Mutating a nanobody against a Treponema Hpt domain

The target is the Hpt domain-containing protein from Treponema sp., possibly just one domain of it: MTISDAIQKLMPKPEETLERFSGNQEFLEMFVRKFPEDETIPAVREACQGDDWQKILAAVHTLKGTSGNFGFEALFNACSTVVTAIRAQDYDGARANIPNVLSELDTVCNILAQVE

The starting nanobody, numbered sequentially rather than by an antibody scheme, is: EVQLVESGGGLVQPGGSLRLSCAASGFTVSKYNMAWFRQAPGKEREGVSGIVQRWGLTYYADSVKGRFTISSDNAKNTVYLQMNSLRPEDTAVYYCARPGEGEIFPLLEKGYAYWGKGTLVTVSS

Predicted starting complex, target first:
């Protein structure tokens, strides 16, 4: 698929995302293509397999920031839920929602892997 | 404590070159999006160039493409801006900046949380 097709699938509000990239379509596309290479991605997958909540918080909070910048709303919301739960010391709630983070992360990465 | 210290500014003739340095402490530059901004007298601060090392990505404002090169020396925890073919319009205070965690705002000032004090570059005949 084209990068434009992927943006339409992943970003419900692409005009708002574009503003965060200085209104520069070339920058937006350049950065979106690199998202799957972000070291945060394997860090989230690894941290979420364990019970170190500070490690999980750090990794998921970074992913929340990046997904928010790109306007990946489903991934951003999933990350926000886990971050909020950990900060409230609701570790059962955080554990219950980690699969949603991993699933939305896989969705983003799989769509971007299909970009020509 | 996050700190950014710019250096290397000075007076240079049109067509000349300068290399700016941004020495960072309190974090590892290779893990963050690092950028240069500049502010000319009486103007708003504008983005110049940025680097995202973990993605192998550098980017430039159109006004400096082909003339400026951003790079880093990770052993020194330092980011550089090589400025060639300098023009009077490049006269400004140059700032090094770092965003918050996970944030990406290429050349958009509001996305940057940590700033150096700046270094003055004057390009004049």
């Amino acid at each position: 698929m084209t990068i434009s097709d992927a943006i339409q699938k992943l970003m419900p509000k692409p005009e708002e995302t574009l503003e965060r990239f200085s209104g520069n379509q070339e920058f937006l596309e350049m950065f979106v293509r690199k998202f799957p290479e972000d070291e945060t991605i394997p860090a989230v997958r690894e941290a979420c397999q364990g019970d170190d909540w500070q490690k999980i918080l750090a990794a998921v909070h970074t992913l929340k920031g990046t997904s928010g910048n790109f306007g990946f709303e489903a991934l951003f919301n999933a990350c926000s839920t886990v971050v909020t739960a950990i900060r409230a010391q609701d570790y059962d709630g955080a554990r219950a929602n980690i699969p949603n983070v991993l699933s939305e992360l896989d969705t983003v990465c799989n769509i971007l892997a299909q970009v020509e | 404590e996050v700190q950014l210290v710019e250096s290397g500014g000075g007076l240079v003739q049109p067509g000349g070159s300068l290399r700016l340095s941004c020495a960072a402490s309190g974090f590892t530059v290779s893990k963050y999006n690092m950028a240069w901004f500049r502010q000319a007298p009486g103007k708003e601060r504008e983005g110049v160039s940025g680097i995202v090392q973990r993605w192998g990505l550098t980017y430039y404002a159109d006004s400096v493409k082909g003339r400026f090169t951003i790079s880093s020396d990770n052993a020194k925890n330092t980011v550089y801006l090589q400025m060639n073919s300098l023009r009077p319009e490049d006269t400004a205070v140059y700032y090094c900046a770092r965003p918050g965690e996970g944030e990406i705002f290429p050349l958009l000032e509001k996305g940057y949380a940590y700033w150096g004090k700046g270094t003055l570059v004057t390009v004049s005949s």

Every structure and binding outcome here is a computed prediction, not a measurement.

Q: P106, in the binder's CDR3, rests against target F21, F27 and F31, and its backbone hydrogen-bonds to target S22. Is it true that P106R would leave predicted binding unaffected?

A: No, predicted binding drops sharply, and the variant has no reliable docked position. A long, charged arginine is probably a poor match for a cluster of phenylalanines. The starting design remains the parent, the best design so far.

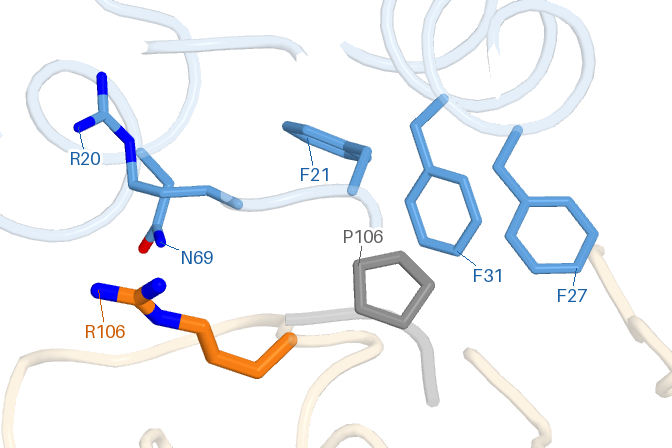
P106R overlaid on the parent's pose near target F21, F27 and F31, with the old side chain gray, the new one orange and target residues blue. Here and below, any dashes link polar atoms that lie close in one sampled model; only those that persist from model to model count as bonds in the text.

Q: V52, in CDR2, only grazes target F31. Does the V52S variant gain or lose predicted affinity?

A: It gains, and becomes the parent. Serine also just grazes F31, but other contacts shift. Binder Y59 reaches target M30, binder G102 trades its backbone hydrogen bond from target T66 to N69, and binder I104 gives up its own to N69. Binder D62 also nears the like-charged target E26. The smaller side chain may let the loops settle differently.

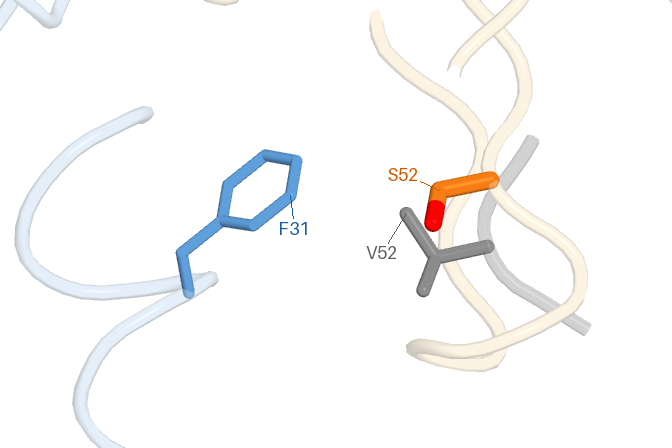
V52S beside target F31.

Q: L57, in CDR2, lies against target M30, F31 and K34. Imagine a variant that differs from the parent only by L57I. How would its predicted affinity compare?

A: It is lower, so the parent stays. Isoleucine touches the same residues, while binder G102 loses its hydrogen bond to target N69. Branching nearer the backbone might nudge the pose, but the local contacts offer no explanation.

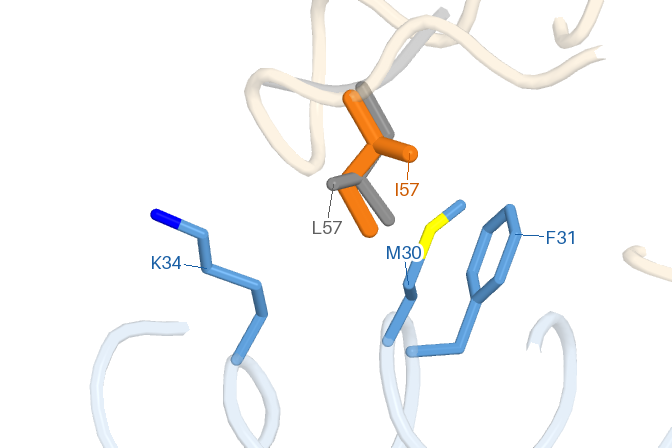
L57I with target M30, F31 and K34.

Q: K110, in CDR3, makes no lasting contact with the target. Which way does predicted affinity move with K110R?

A: Essentially nowhere, and the mutation is not kept. Arginine forms a salt bridge with target E19, and binder L108 also settles against E19. If this charge pair is exposed, competition from water may leave it worth little.

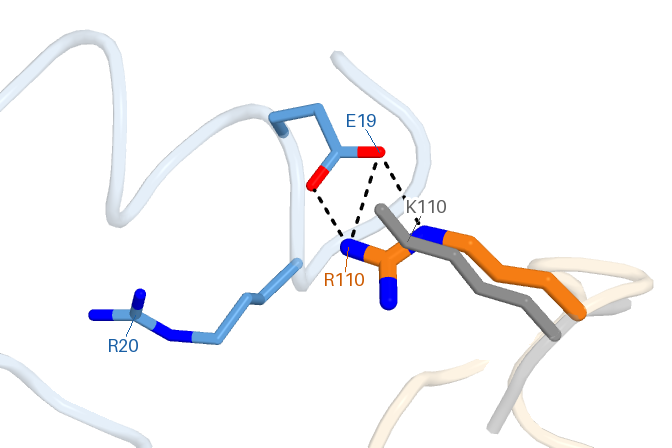
K110R near target E19 and R20.

Q: In CDR2, G56 brushes target K34, and L57 sits on target M30, F31 and K34. Is any binding benefit predicted from G56L together with L57R?

A: None. The pair is a large predicted liability, with no convincing bound arrangement, and is dropped. Arginine would put a positive charge on a greasy patch beside target K34, while losing glycine could strain the loop. This variant alone cannot separate the two.

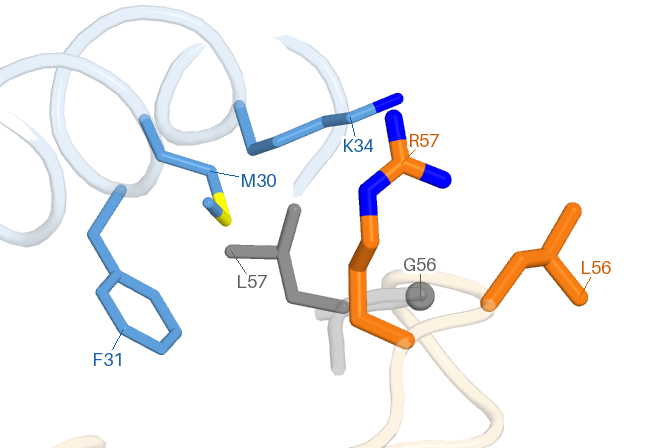
G56L and L57R with target M30, F31 and K34.

Q: T58, in CDR2, makes only slight contact with target M30. Would T58I leave predicted binding as it is?

A: No, predicted binding falls, and threonine stays. Isoleucine gets no better hold on M30, and the hydrogen bond from binder G102 to target N69 disappears. The extra hydrophobic surface seems to find no partner, though why a CDR3 bond suffers is unclear.

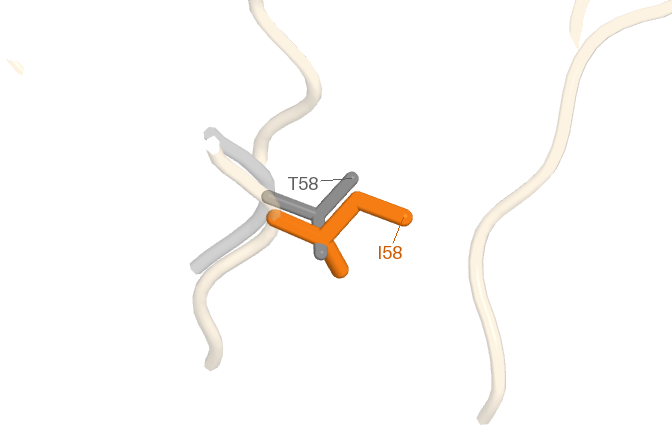
T58I, with no target residue close enough to draw.

Q: L57 covers target M30, F31 and K34, while P106 meets target F21, F27 and F31 and bonds to S22. Does combining L57I with P106V gain or lose predicted affinity?

A: It gains, and both mutations enter the parent. I57 and V106 keep those contacts, and V106 adds a backbone-to-backbone hydrogen bond with target R20. Binder E103 forms a salt bridge with R20, binder I104 regains its bond to target N69 while leaving F31, and binder L108 moves from target R20 to E19.

Since L57I alone was unfavorable in the same parent, the gain probably comes from P106V. Valine stays compact and hydrophobic while offering the backbone NH that proline lacks.

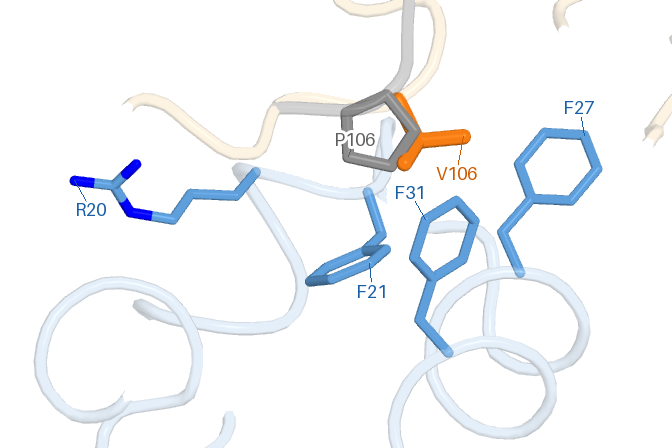
P106V with target R20, F21, F27 and F31.

Q: W55, in CDR2, presses against target F31, K34, F35, D38, T66 and F70. Suppose a variant differs only by W55F. How would its predicted affinity compare?

A: It is higher, and this is the new parent. Phenylalanine keeps F31, K34, D38 and F70 but lets go of F35 and T66. The smaller ring may fit more comfortably, so touching more residues is not necessarily an advantage.

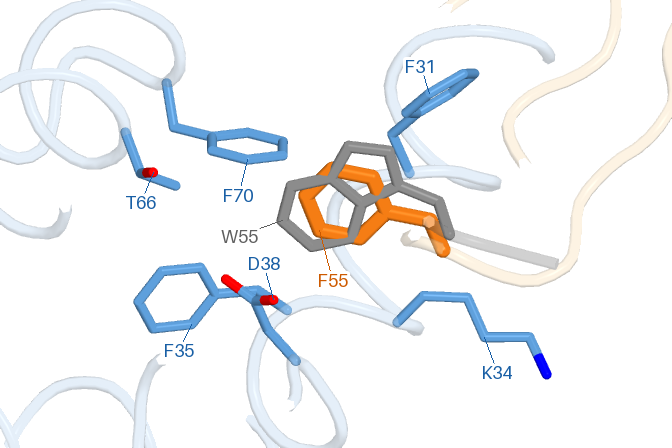
W55F among target F31, K34, F35, D38, T66 and F70.

Q: In CDR3, F105 leans on target R20, and L108 touches target E19 while its backbone bonds to S22. In which direction do F105H and L108N together move predicted affinity?

A: Steeply downward, and neither is kept. Histidine still leans on R20, and asparagine retains the S22 bond and hydrogen-bonds to the backbone of E19. However, the salt bridges from binder E103 to target R20 and from binder K110 to target E19 are lost. Hydrophobic side chains may help hold this loop in place, but neither mutation can be blamed individually.

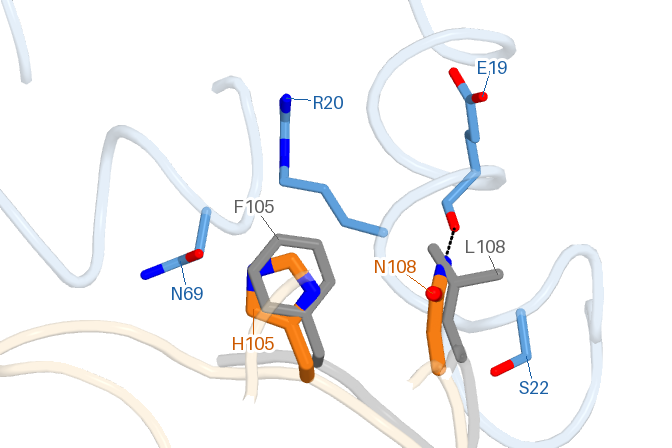
F105H and L108N near target E19, R20, S22 and N69.

Q: F55 nestles against target F31, K34, D38 and F70. Is there any predicted benefit from F55I?

A: No, it carries a heavy predicted cost, and F55 stays. Isoleucine keeps the other contacts but misses F70. Binder S52 also leaves target F31, and hydrogen bonds from binder R54 to target T66 and from binder I104 to target N69 break. Being hydrophobic seems insufficient here, as both aromatic residues reach F70 and this branched one does not.

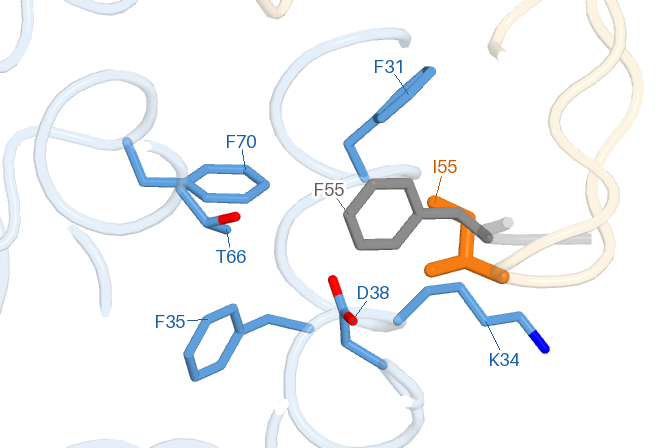
F55I with target F31, K34, D38 and F70.

Q: V106 sits against target F21, F27 and F31, with backbone bonds to R20 and S22. Is it true that V106G would make no difference to predicted binding?

A: No, predicted binding weakens greatly, and valine is retained. Glycine merely skims S22 and F27. Binder F105 picks up target F21, F31 and N69, but binder G102 loses its bond to N69, E103 its salt bridge, and I104 its contact with target F21. A backbone NH apparently needs a side chain that fills the site and steadies the loop.

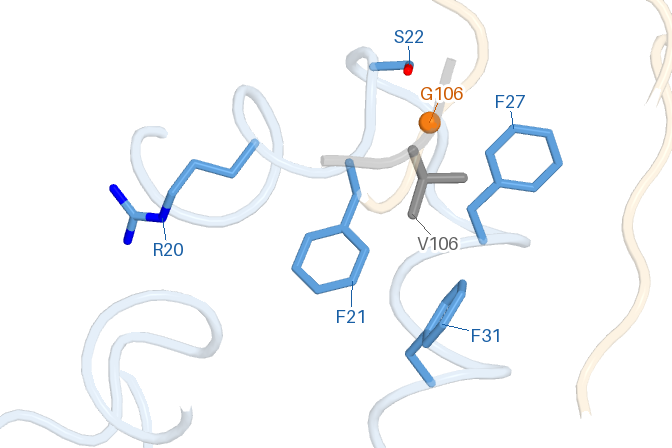
V106G with target R20, F21, S22, F27 and F31.

Q: R54, in CDR2, forms a salt bridge with target D38 and hydrogen-bonds to T40 and T66. Does R54M gain or lose predicted affinity?

A: It loses, leaving the parent unchanged. Methionine hardly reaches D38, and the polar links vanish. Binder I104 gains target F31, but binder L108 and K110 release target E19, and L108 loses its bond to S22. A long side chain without the charged tip seems inadequate for this polar corner.

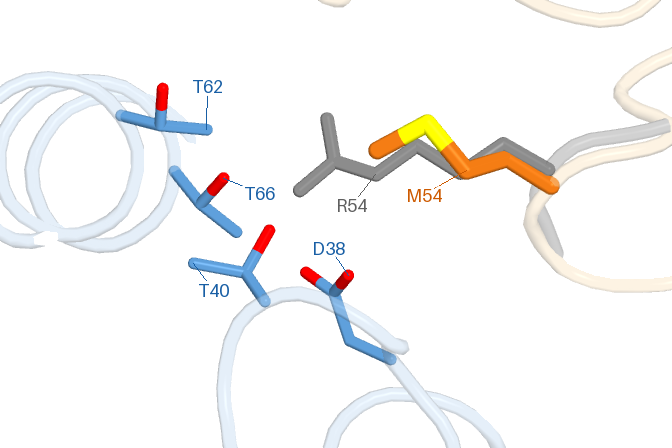
R54M near target D38, T40, T62 and T66.

Q: G56 is only in glancing contact with target K34. Imagine the parent with G56L as its sole mutation. How would predicted affinity compare?

A: It is roughly unchanged, and glycine stays. Leucine likewise only brushes K34, so it probably points away from the interface. This makes L57R the likelier cause of the earlier double variant's collapse, although the parent has changed since.

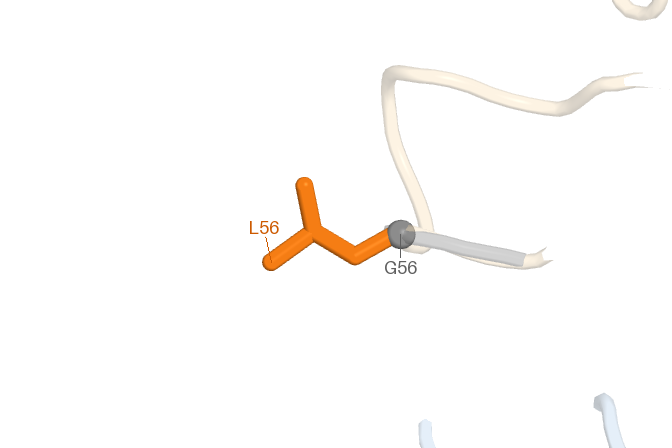
G56L, with no target residue near enough to be shown.

Q: The ring of F55 contacts target F31, K34, D38 and F70. Which way does F55P take predicted affinity?

A: Far downward, with no dependable model of the complex, so it is discarded. Proline removes the aromatic surface and constrains the backbone, probably disturbing both the packing and the shape of CDR2.

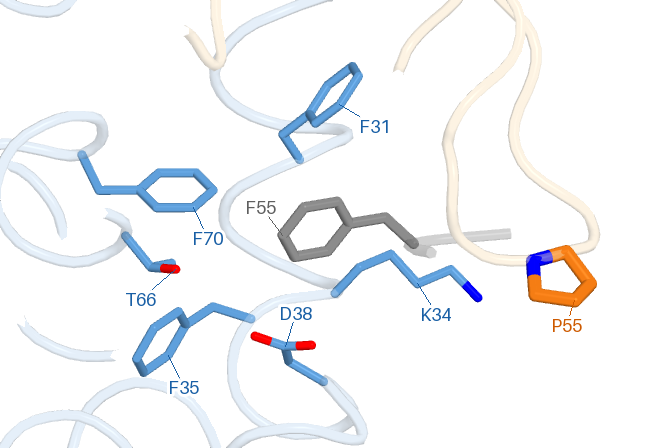
F55P overlaid on the parent's pose near target F31, K34, D38 and F70.

Q: Y59, in CDR2, lies across target F27, M30 and F31. Does Y59K bring any predicted binding benefit?

A: None. The predicted loss is large, the variant finds no well-defined pose, and Y59 stays. Lysine probably cannot replace a flat ring on this nonpolar surface, and burying its charge would be costly.

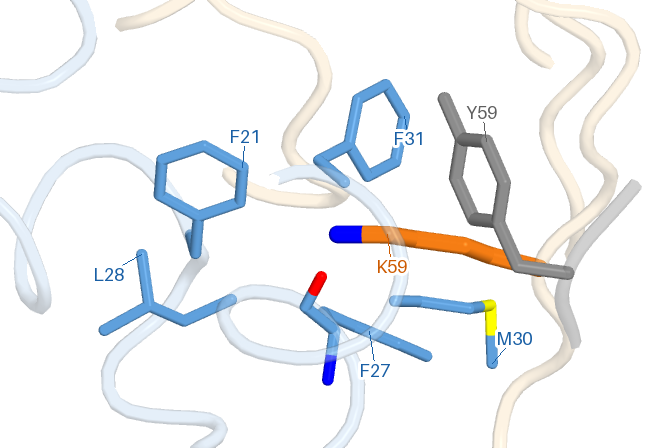
Y59K overlaid on the parent's pose near target F27, M30 and F31.

Q: R54 pairs with the charge of target D38 and bonds to T40 and T66. Would predicted binding be unaffected by R54Y?

A: No, it falls a long way, and arginine stays. Tyrosine hydrogen-bonds to D38 and T40 and rests on D38, but offers no salt bridge or T66 bond. Binder F55 loses target D38, while binder I104 gains target F31. Neutral hydrogen bonds seem a poor substitute for the charge, and the rigid ring may crowd its neighbor.

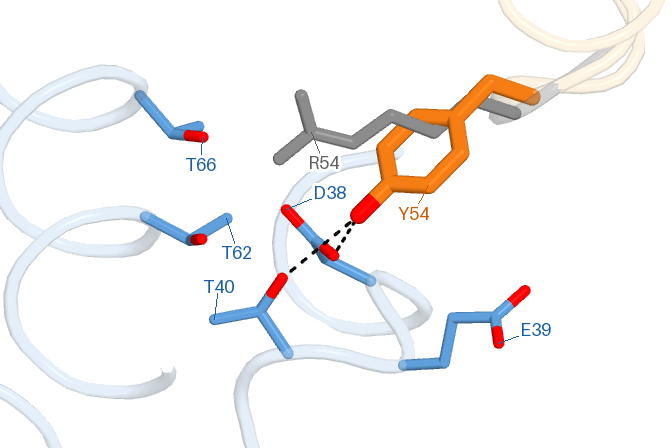
R54Y with target D38, E39, T40 and T66.

Q: S52 now rests against target F31. Does the S52V variant gain or lose predicted affinity?

A: It loses heavily, so serine remains. Valine also touches F31, and binder F55 and F105 gain target F35 and N69, respectively. But salt bridges from binder K65 to target E26 and from binder E103 to target R20 break, as does the bond from binder G102 to target N69. Serine is favored in both backgrounds, perhaps because valine's bulk shifts the surrounding loops.

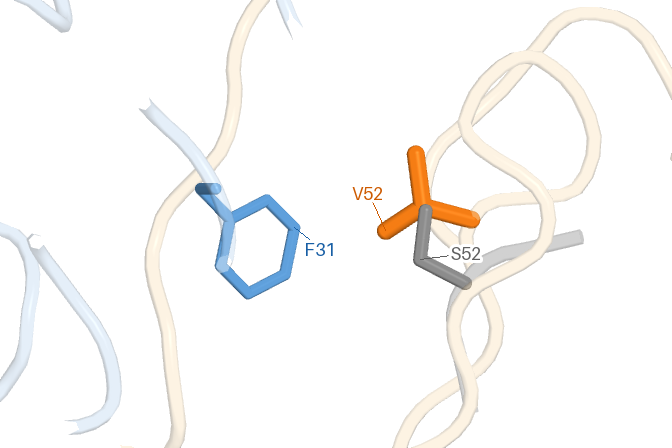
S52V next to target F31.

Q: R54 links to target D38, T40 and T66. Picture a variant differing only by R54G. How would its predicted affinity compare?

A: It is lower, and the parent stands. Glycine holds no steady contact, and binder L108 and K110 lose their links to target E19 and S22, as with methionine. Having no side chain costs less than having tyrosine, which suggests that a poorly fitting ring adds a penalty beyond the missing charge.

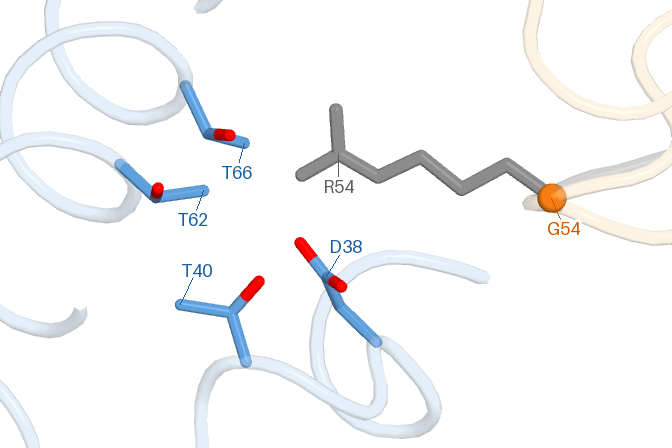
R54G near target D38, T40, T62 and T66.

The best design carries V52S, W55F, L57I and P106V. It has a confidently modelled interface and is predicted to bind far better than the starting nanobody.

Its sequence is: EVQLVESGGGLVQPGGSLRLSCAASGFTVSKYNMAWFRQAPGKEREGVSGISQRFGITYYADSVKGRFTISSDNAKNTVYLQMNSLRPEDTAVYYCARPGEGEIFVLLEKGYAYWGKGTLVTVSS

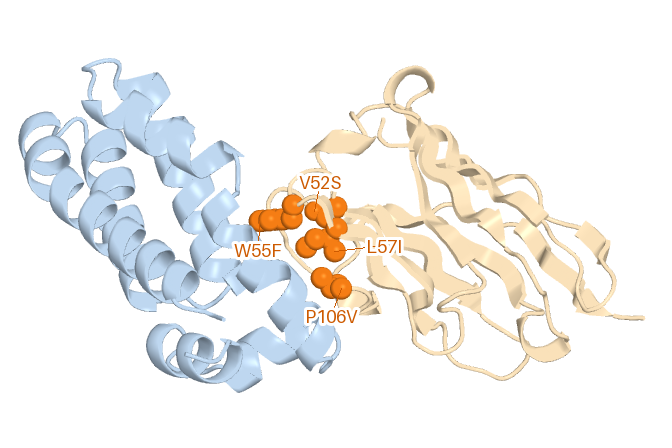
The final complex, with the target pale blue, the binder pale orange and side chains that differ from the start as orange spheres.

What does this target want from a binder? The predictions favor well-fitted, uncharged side chains over its hydrophobic patch of F21, F27, M30, F31 and F70. On the binder, that means an aromatic ring at 55, with phenylalanine ahead of tryptophan, tyrosine at 59, and a small serine at 52. Position 57 suits an aliphatic residue, though isoleucine shows no advantage of its own over leucine. Position 106 appears best served by a compact hydrophobic residue with a free backbone NH.

Around that patch, the predictions favor binder R54 facing target D38, T40 and T66, and a CDR3 backbone that bonds to target R20, S22 and N69. Salt bridges from binder K65, E103 and K110 accompany the best design, although the one added by K110R brought no predicted gain.

The predictions argue against charge at binder positions 59 and 106, and probably 57, against isoleucine or proline at 55, and against glycine at 106. They also disfavor replacing R54, putting isoleucine at 58, or making F105 and L108 polar together.